Q: The target is a bacterial RidA family protein, with this sequence: MSHHLEYVHGAGDDPRYNMPYTPAIKVHSGKLVYLAGVTAAPIYHSHPHVPAEFDGIPTDPGAQAELTMRNLRNVLRAAGGDLDDVVELTRFIVDLDKNQDAINAVMARHLGTHRPASTSVEVVRLATDPRLVLELAAVAAVPA

The starting binder is a nanobody: EVQLVESGGGLVQAGGSLRLSCVASGITIRNRVLAWYRQPPGNERDWVATIYKSVIYYADSVKGRFTVSRDNAKNTLYLQMNSLEPEDTATYYCWDYDDVIWGQGTLVTVSS

A model of the two together, with the target as the first chain:
Amino acid sequence: MSHHLEYVHGAGDDPRYNMPYTPAIKVHSGKLVYLAGVTAAPIYHSHPHVPAEFDGIPTDPGAQAELTMRNLRNVLRAAGGDLDDVVELTRFIVDLDKNQDAINAVMARHLGTHRPASTSVEVVRLATDPRLVLELAAVAAVPA
Amino acid sequence: EVQLVESGGGLVQAGGSLRLSCVASGITIRNRVLAWYRQPPGNERDWVATIYKSVIYYADSVKGRFTVSRDNAKNTLYLQMNSLEPEDTATYYCWDYDDVIWGQGTLVTVSS
Repeated sequence: MSHHLEYVHGAGDDPRYNMPYTPAIKVHSGKLVYLAGVTAAPIYHSHPHVPAEFDGIPTDPGAQAELTMRNLRNVLRAAGGDLDDVVELTRFIVDLDKNQDAINAVMARHLGTHRPASTSVEVVRLATDPRLVLELAAVAAVPA
Repeated sequence: EVQLVESGGGLVQAGGSLRLSCVASGITIRNRVLAWYRQPPGNERDWVATIYKSVIYYADSVKGRFTVSRDNAKNTLYLQMNSLEPEDTATYYCWDYDDVIWGQGTLVTVSS
């Protein structure tokens, strides 16, 4: 657990429940990093889009979550941090009921014991390519 | 120049096995996201498997029959295909996520 972040629970947590996120995180120090949305697509690709650059997006939602977390970690490391520094996540998921369990399993493995504050919503499609089922928007606080 | 070259395809009877190889040049495959795809005759290219470090994802149609491995010293990605069925007939491609590079493919034909 990162020393500059403090998990905040209401009247205390309740161990009867599996909570994959923390209701709030208090940032004691560090620099705020606002990340652009991250998906299973390559971080850098042509604009205007060239569809063939996205042909390698796997159809499996777990494989997509794996690539998404790799890309998220890579951007965080370029900013001097890592996944433990993520404060807030917003998850945009296509076909939520179908895809969320595989996505949750992969994200839990990458986050370990860290529990960012999190929001999840279902969307009709994601902008970069219609094959995508997950996009993450993240805010991190990276130690100085 | 980055290149991926597949080999090991051929004709095999149903129930048989083949091992495909994908040799990379111009890149080091360590810590890369690599994948196998296949294109059945007259059909679209289908995802088969993705490997990143030690984590491997497989399409449902191949789980338990196909195994992906990587030899970093030989800069080579492998696809071990067991219990082959006629519906596995396809041109098999390897793919590198980071450079968005496809190999030329190797044909696998499974006869009944």

How does it sit?

A: It lies across target helices and neighboring loops. Numbering the nanobody sequentially, V33 in CDR1 and Y52, V55 and Y57 in CDR2 meet the helical face bearing target E66, L67, R70 and R109. In CDR3, Y97 reaches toward target P42, and D98 pairs with target R70. Binder W95 and framework residues Y37, W47 and W102 cover the target stretch from D55 to A63.

All structures and effects here come from prediction, and none is confirmed by experiment. Each trial is compared with the best design so far, the parent sequence.

Q: What does Y57→P + Y97→R do?

A: The pair is computed to be strongly unfavorable, with no reliable pose. Binder Y57 normally rests against target G62, A63, E66 and V106 and hydrogen-bonds to E66 and R109. Binder Y97 touches target A40, A41, P42 and L67, hydrogen-bonding to N71 and the A40 and A41 backbone. Both rings go at once, so neither can be singled out.

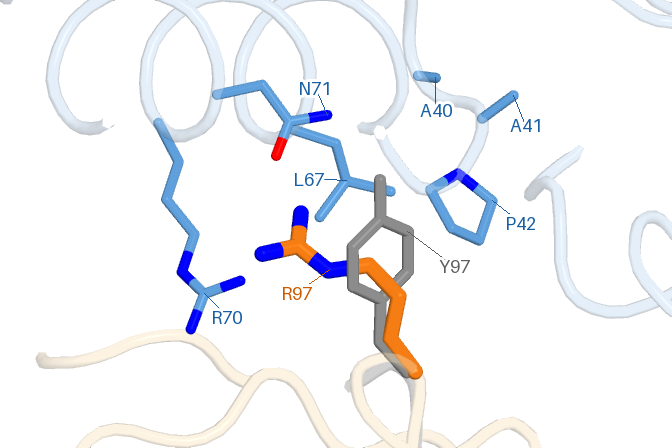
Y97→R overlaid on the parent pose near target P42, L67 and N71, with the old side chain gray, the new one orange and target residues blue. Only one of the repeated predictions is pictured each time, with dashes for its possible hydrogen bonds; the discussion ignores those that don't recur across predictions.

Q: And V55→P + Y57→F, both in CDR2?

A: This is computed to be unfavorable. Binder P55 still touches target R109, which gains a hydrogen bond from the binder's S54 backbone. F57 keeps the ring's contacts but loses the bonds to target E66 and R109. The missing hydroxyl is a likely cost, though proline may contribute.

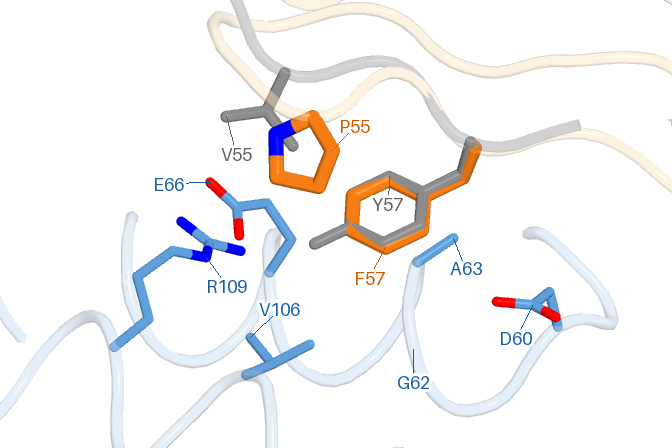
V55→P + Y57→F beside target E66, V106 and R109.

Q: How does N31→Q + Y57→N fare?

A: It is computed to be very unfavorable, and the placement becomes uncertain. Binder N31, in CDR1, only grazes target R70 in the parent sequence, so suspicion falls on position 57, where asparagine probably cannot cover the helix as a ring does.

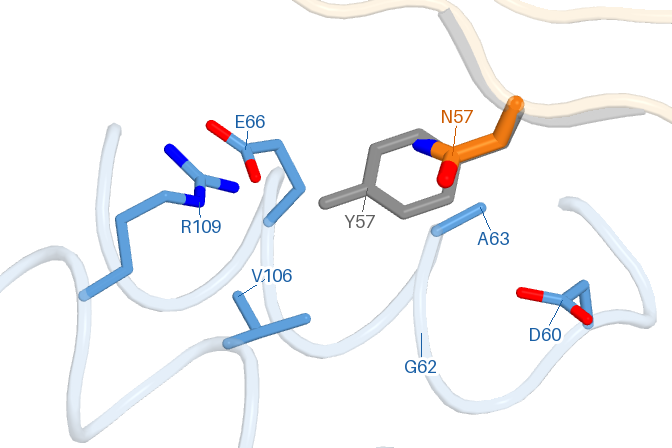
Y57→N overlaid on the parent pose near target G62, A63 and E66.

Q: What about Y57→W alone?

A: Tryptophan is computed to be highly unfavorable, leaving no dependable pose. Aromatic character is evidently not enough. The larger ring may fit poorly against target G62 and A63, and it lacks tyrosine's hydroxyl.

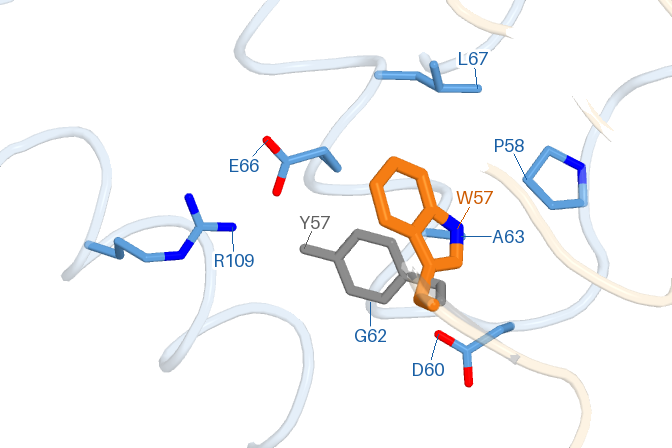
Y57→W overlaid on the parent pose near target G62, A63 and E66.

Q: Suppose the swaps are Y57→M + Y97→M?

A: They are computed to be strongly unfavorable, with no settled complex. Methionine is hydrophobic but flexible, and is unlikely to reproduce either tyrosine's flat surface or hydrogen bonds.

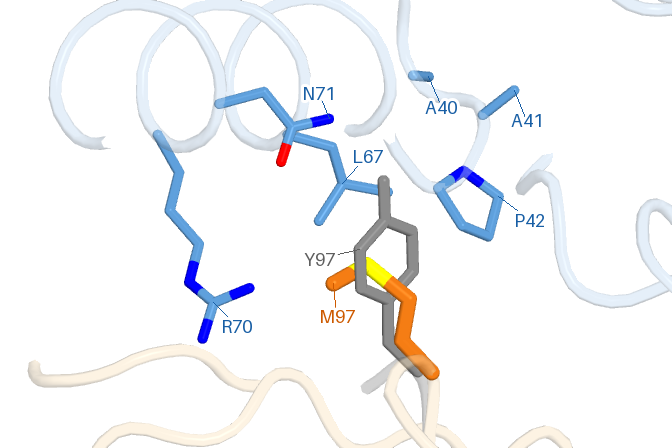
Y97→M overlaid on the parent pose near target P42, L67 and N71.

Q: What happens with D98→K in CDR3?

A: This single swap is computed to be very unfavorable, and no trustworthy pose remains. Binder D98 forms a salt bridge with target R70. Lysine would replace that attraction with repulsion between positive charges, a likely explanation.

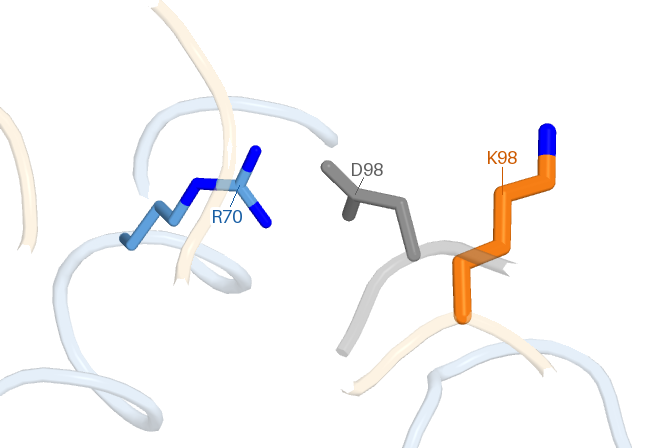
D98→K overlaid on the parent pose beside target R70.

Q: And V33→D + Y52→N?

A: The combination is computed to be heavily unfavorable, without a clear binding position. In the parent sequence, V33 touches target L67 and R70, while Y52 touches target E66 and R70. A charge beside the leucine could be costly, but the swaps are not separated.

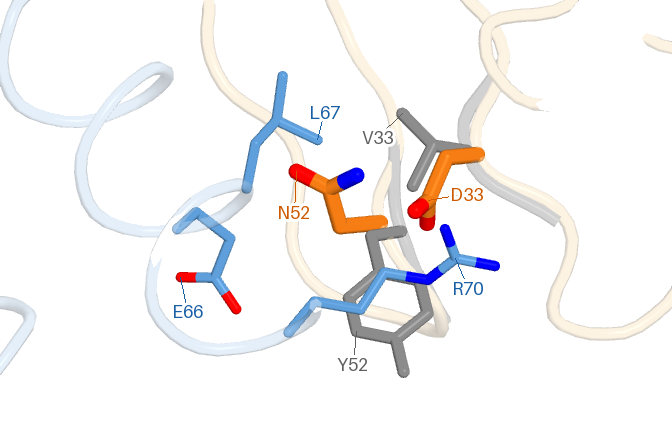
V33→D + Y52→N overlaid on the parent pose near target E66, L67 and R70.

Q: What does Y97→P do by itself?

A: Proline is computed to be strongly unfavorable, with the pose unresolved. It cannot supply tyrosine's hydrogen bonds to target A40, A41 and N71, and its constrained backbone may also reshape CDR3.

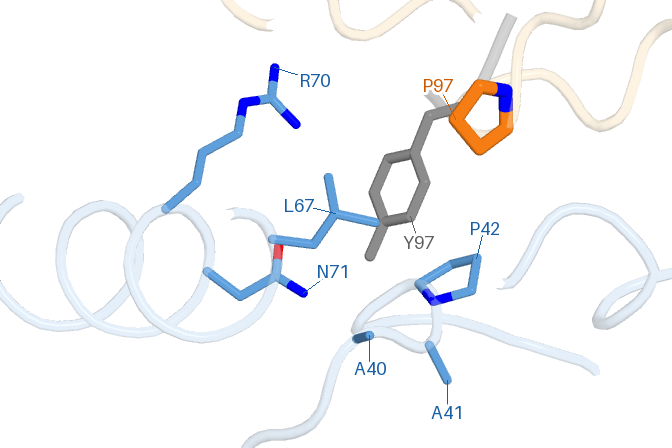
Y97→P overlaid on the parent pose near target A40, A41 and N71.

Q: How about N31→E + Y52→D?

A: Together they are computed to be unfavorable. Binder E31 still only brushes target R70. D52 loses tyrosine's contact with that arginine and sits close to target E66, where like charges probably repel. Binder V100 gains a contact with target P42, without rescuing the design.

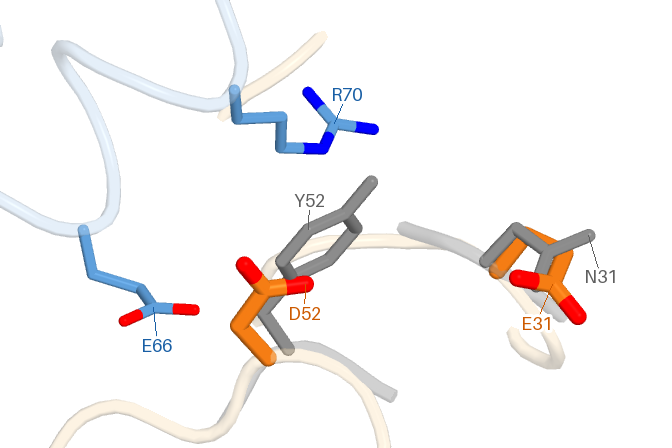
N31→E + Y52→D beside target E66 and R70.

Q: And Y52→E + Y57→E?

A: That is computed to be unfavorable by a wide margin, and no pose is credible. Both binder positions border target E66, so these swaps would probably crowd negative charges together while also removing the Y57 ring.

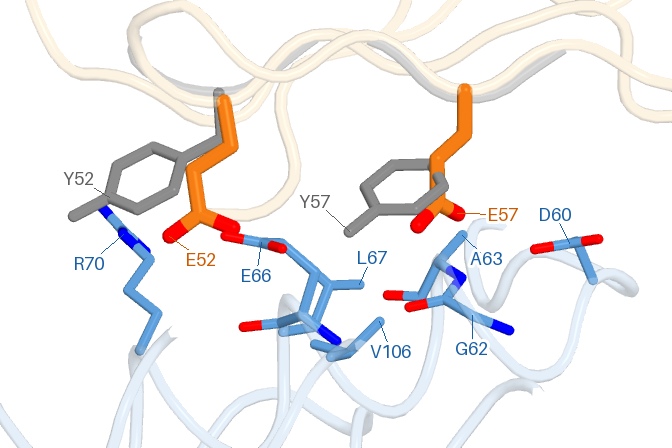
Y52→E + Y57→E overlaid on the parent pose near target A63, E66 and R70.

Q: What of Y57→L?

A: Leucine is computed to be very unfavorable, again with an uncertain placement. It offers neither a flat ring for target G62 and A63 nor a hydroxyl for E66 and R109, which suggests that hydrophobicity alone does not suffice.

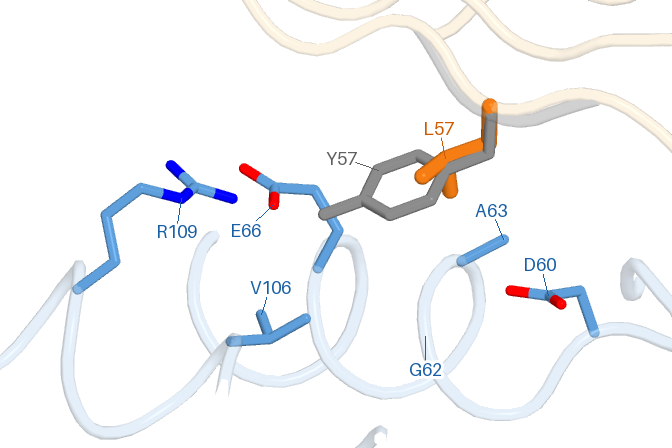
Y57→L overlaid on the parent pose near target G62, E66 and R109.

Q: And leucines elsewhere, Y52→L + Y97→L?

A: These are computed to be strongly unfavorable, yielding no convincing complex. L97 cannot make tyrosine's side-chain hydrogen bonds, which may account for the result. The effect of L52 on its own is unknown.

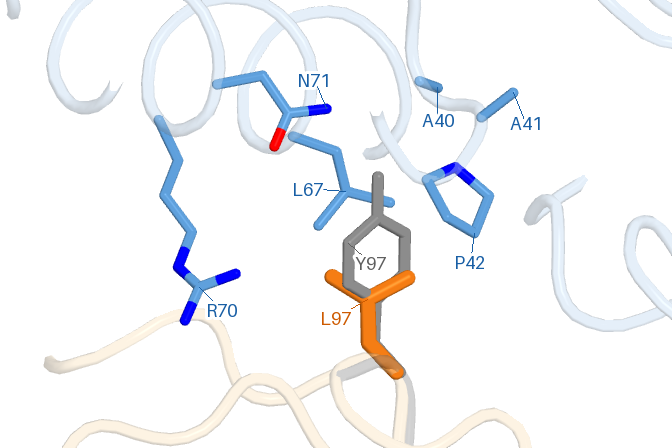
Y97→L overlaid on the parent pose near target P42, L67 and N71.

Q: What does N31→D + V55→A give?

A: This pair is computed to be favorable and becomes the parent sequence. Binder position 31 goes from grazing target R70 to hydrogen-bonding with it through the binder's backbone. The smaller A55 touches target E66 instead of R109. CDR1 and CDR2 may settle better against the helix, but neither swap can take the credit alone.

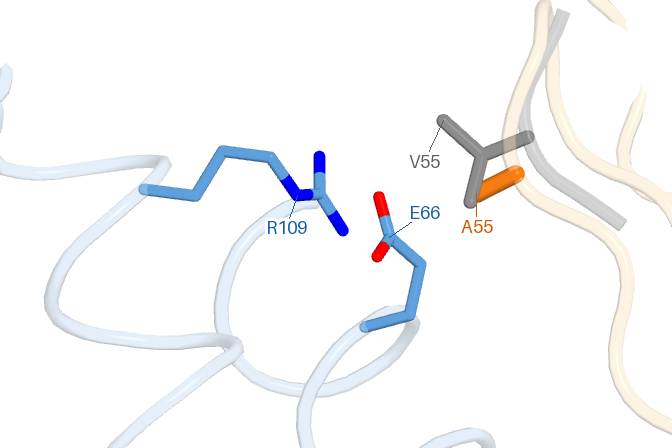
V55→A beside target E66 and R109.

Q: What about Y97→H?

A: Here histidine is computed to be strongly unfavorable. It keeps the contact with target L67 and the hydrogen bond to N71, but loses target A40, A41 and P42. Binder A55 also leaves target E66. The shorter side chain apparently cannot span the site that tyrosine occupies in this parent sequence.

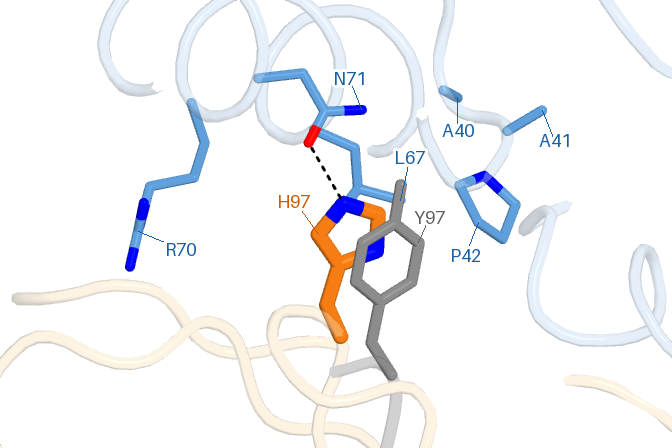
Y97→H near target A40, A41, P42, L67 and N71.

Q: And T50→W + Y97→I?

A: The result is computed to be highly unfavorable, with no reliable placement. Binder T50, in CDR2, lightly touches target P58, and there may be no room for tryptophan. Isoleucine also removes the side-chain hydrogen bonding at binder position 97, so either could be responsible.

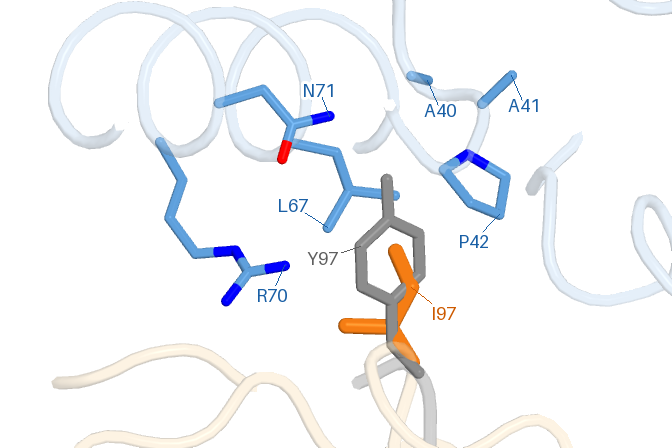
Y97→I near target P42, L67 and N71.

Q: How does V33→A + V100→K turn out?

A: It is computed to be favorable, and both swaps join the parent sequence. Binder A33 keeps its contact with target R70 but gives up L67. In CDR3, V100 only skims target E53, whereas K100 lies against target P42 and hydrogen-bonds to the Y44 backbone. Lysine's reach into that loop plausibly helps, though its share is not isolated.

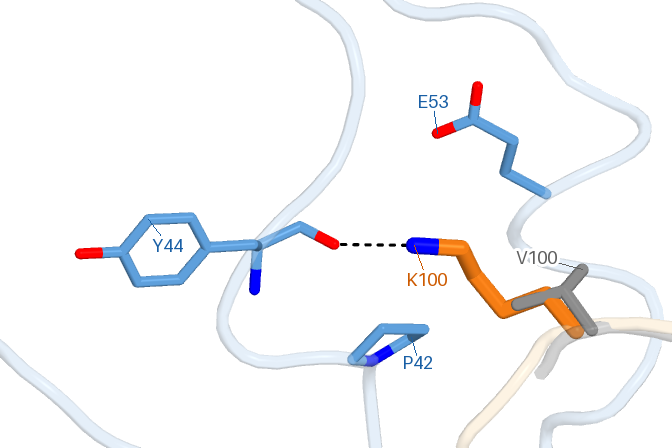
V100→K near target P42, Y44 and E53.

Q: What does Y52→V do?

A: Valine is computed to be favorable and is carried forward. It keeps the contact with target E66 and gives up R70, while binder D31 regains its backbone hydrogen bond to R70, which has lapsed in the parent sequence. A small, uncharged side chain may let the arginine meet CDR1 without putting a like charge beside E66.

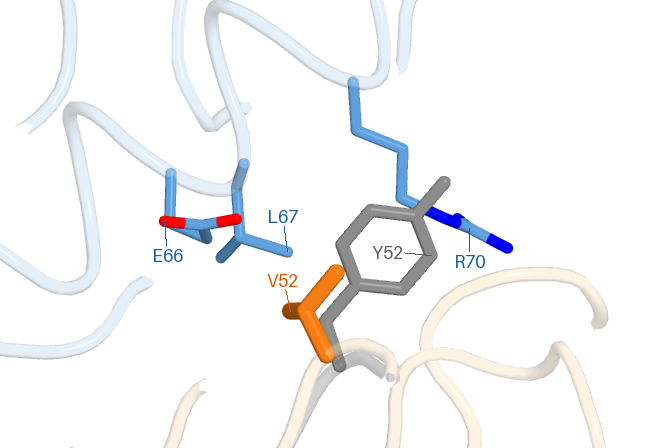
Y52→V beside target E66, L67 and R70.

Q: And S54→D + Y97→H?

A: This is computed to be about neutral, so the parent sequence stays. Binder position 54, in CDR2, has no lasting target contact either way. By now Y97 sits differently, touching target L67 and hydrogen-bonding to the G56 backbone. H97 keeps only the L67 contact, and binder K100 loses its bond to target Y44. Histidine may cost less than before because tyrosine has already left target A40 and A41, though D54 could also matter.

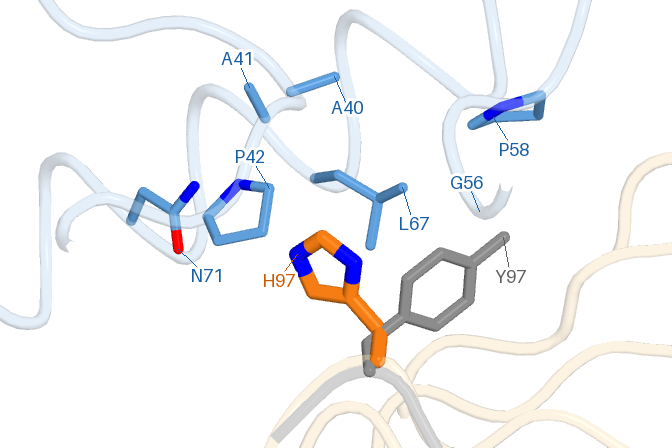
Y97→H near target G56, L67 and N71.

Q: Which design is best overall?

A: The one carrying N31→D + V33→A + Y52→V + V55→A + V100→K. It is computed to be far more favorable than the start, with a confidently predicted interface. Its sequence is: EVQLVESGGGLVQAGGSLRLSCVASGITIRDRALAWYRQPPGNERDWVATIVKSAIYYADSVKGRFTVSRDNAKNTLYLQMNSLEPEDTATYYCWDYDDKIWGQGTLVTVSS

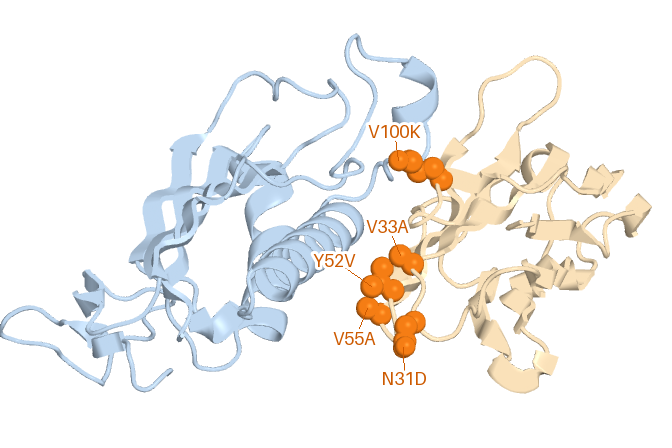
The final complex, with the target pale blue, the binder pale orange and side chains that differ from the start as orange spheres.

Q: What does this target want from a binder?

A: The predictions favor tyrosine at binder position 57, with its ring against the helical face and hydrogen bonds to target E66 and R109. They favor an acidic residue at 98 for target R70. Tyrosine is also the safest choice at 97, although histidine is tolerated alongside D54 in the final background. Binder Y37, W47, W95 and W102 line the target's D55 to A63 stretch in both the starting and final designs, but are never varied.

Around these, the predictions favor a small, uncharged valine at binder position 52, and the pairs D31 with A55 and A33 with K100, the lysine reaching target P42 and Y44. They disfavor a positive charge at 98, acidic side chains crowding target E66, proline at 97, and every replacement tried for binder Y57.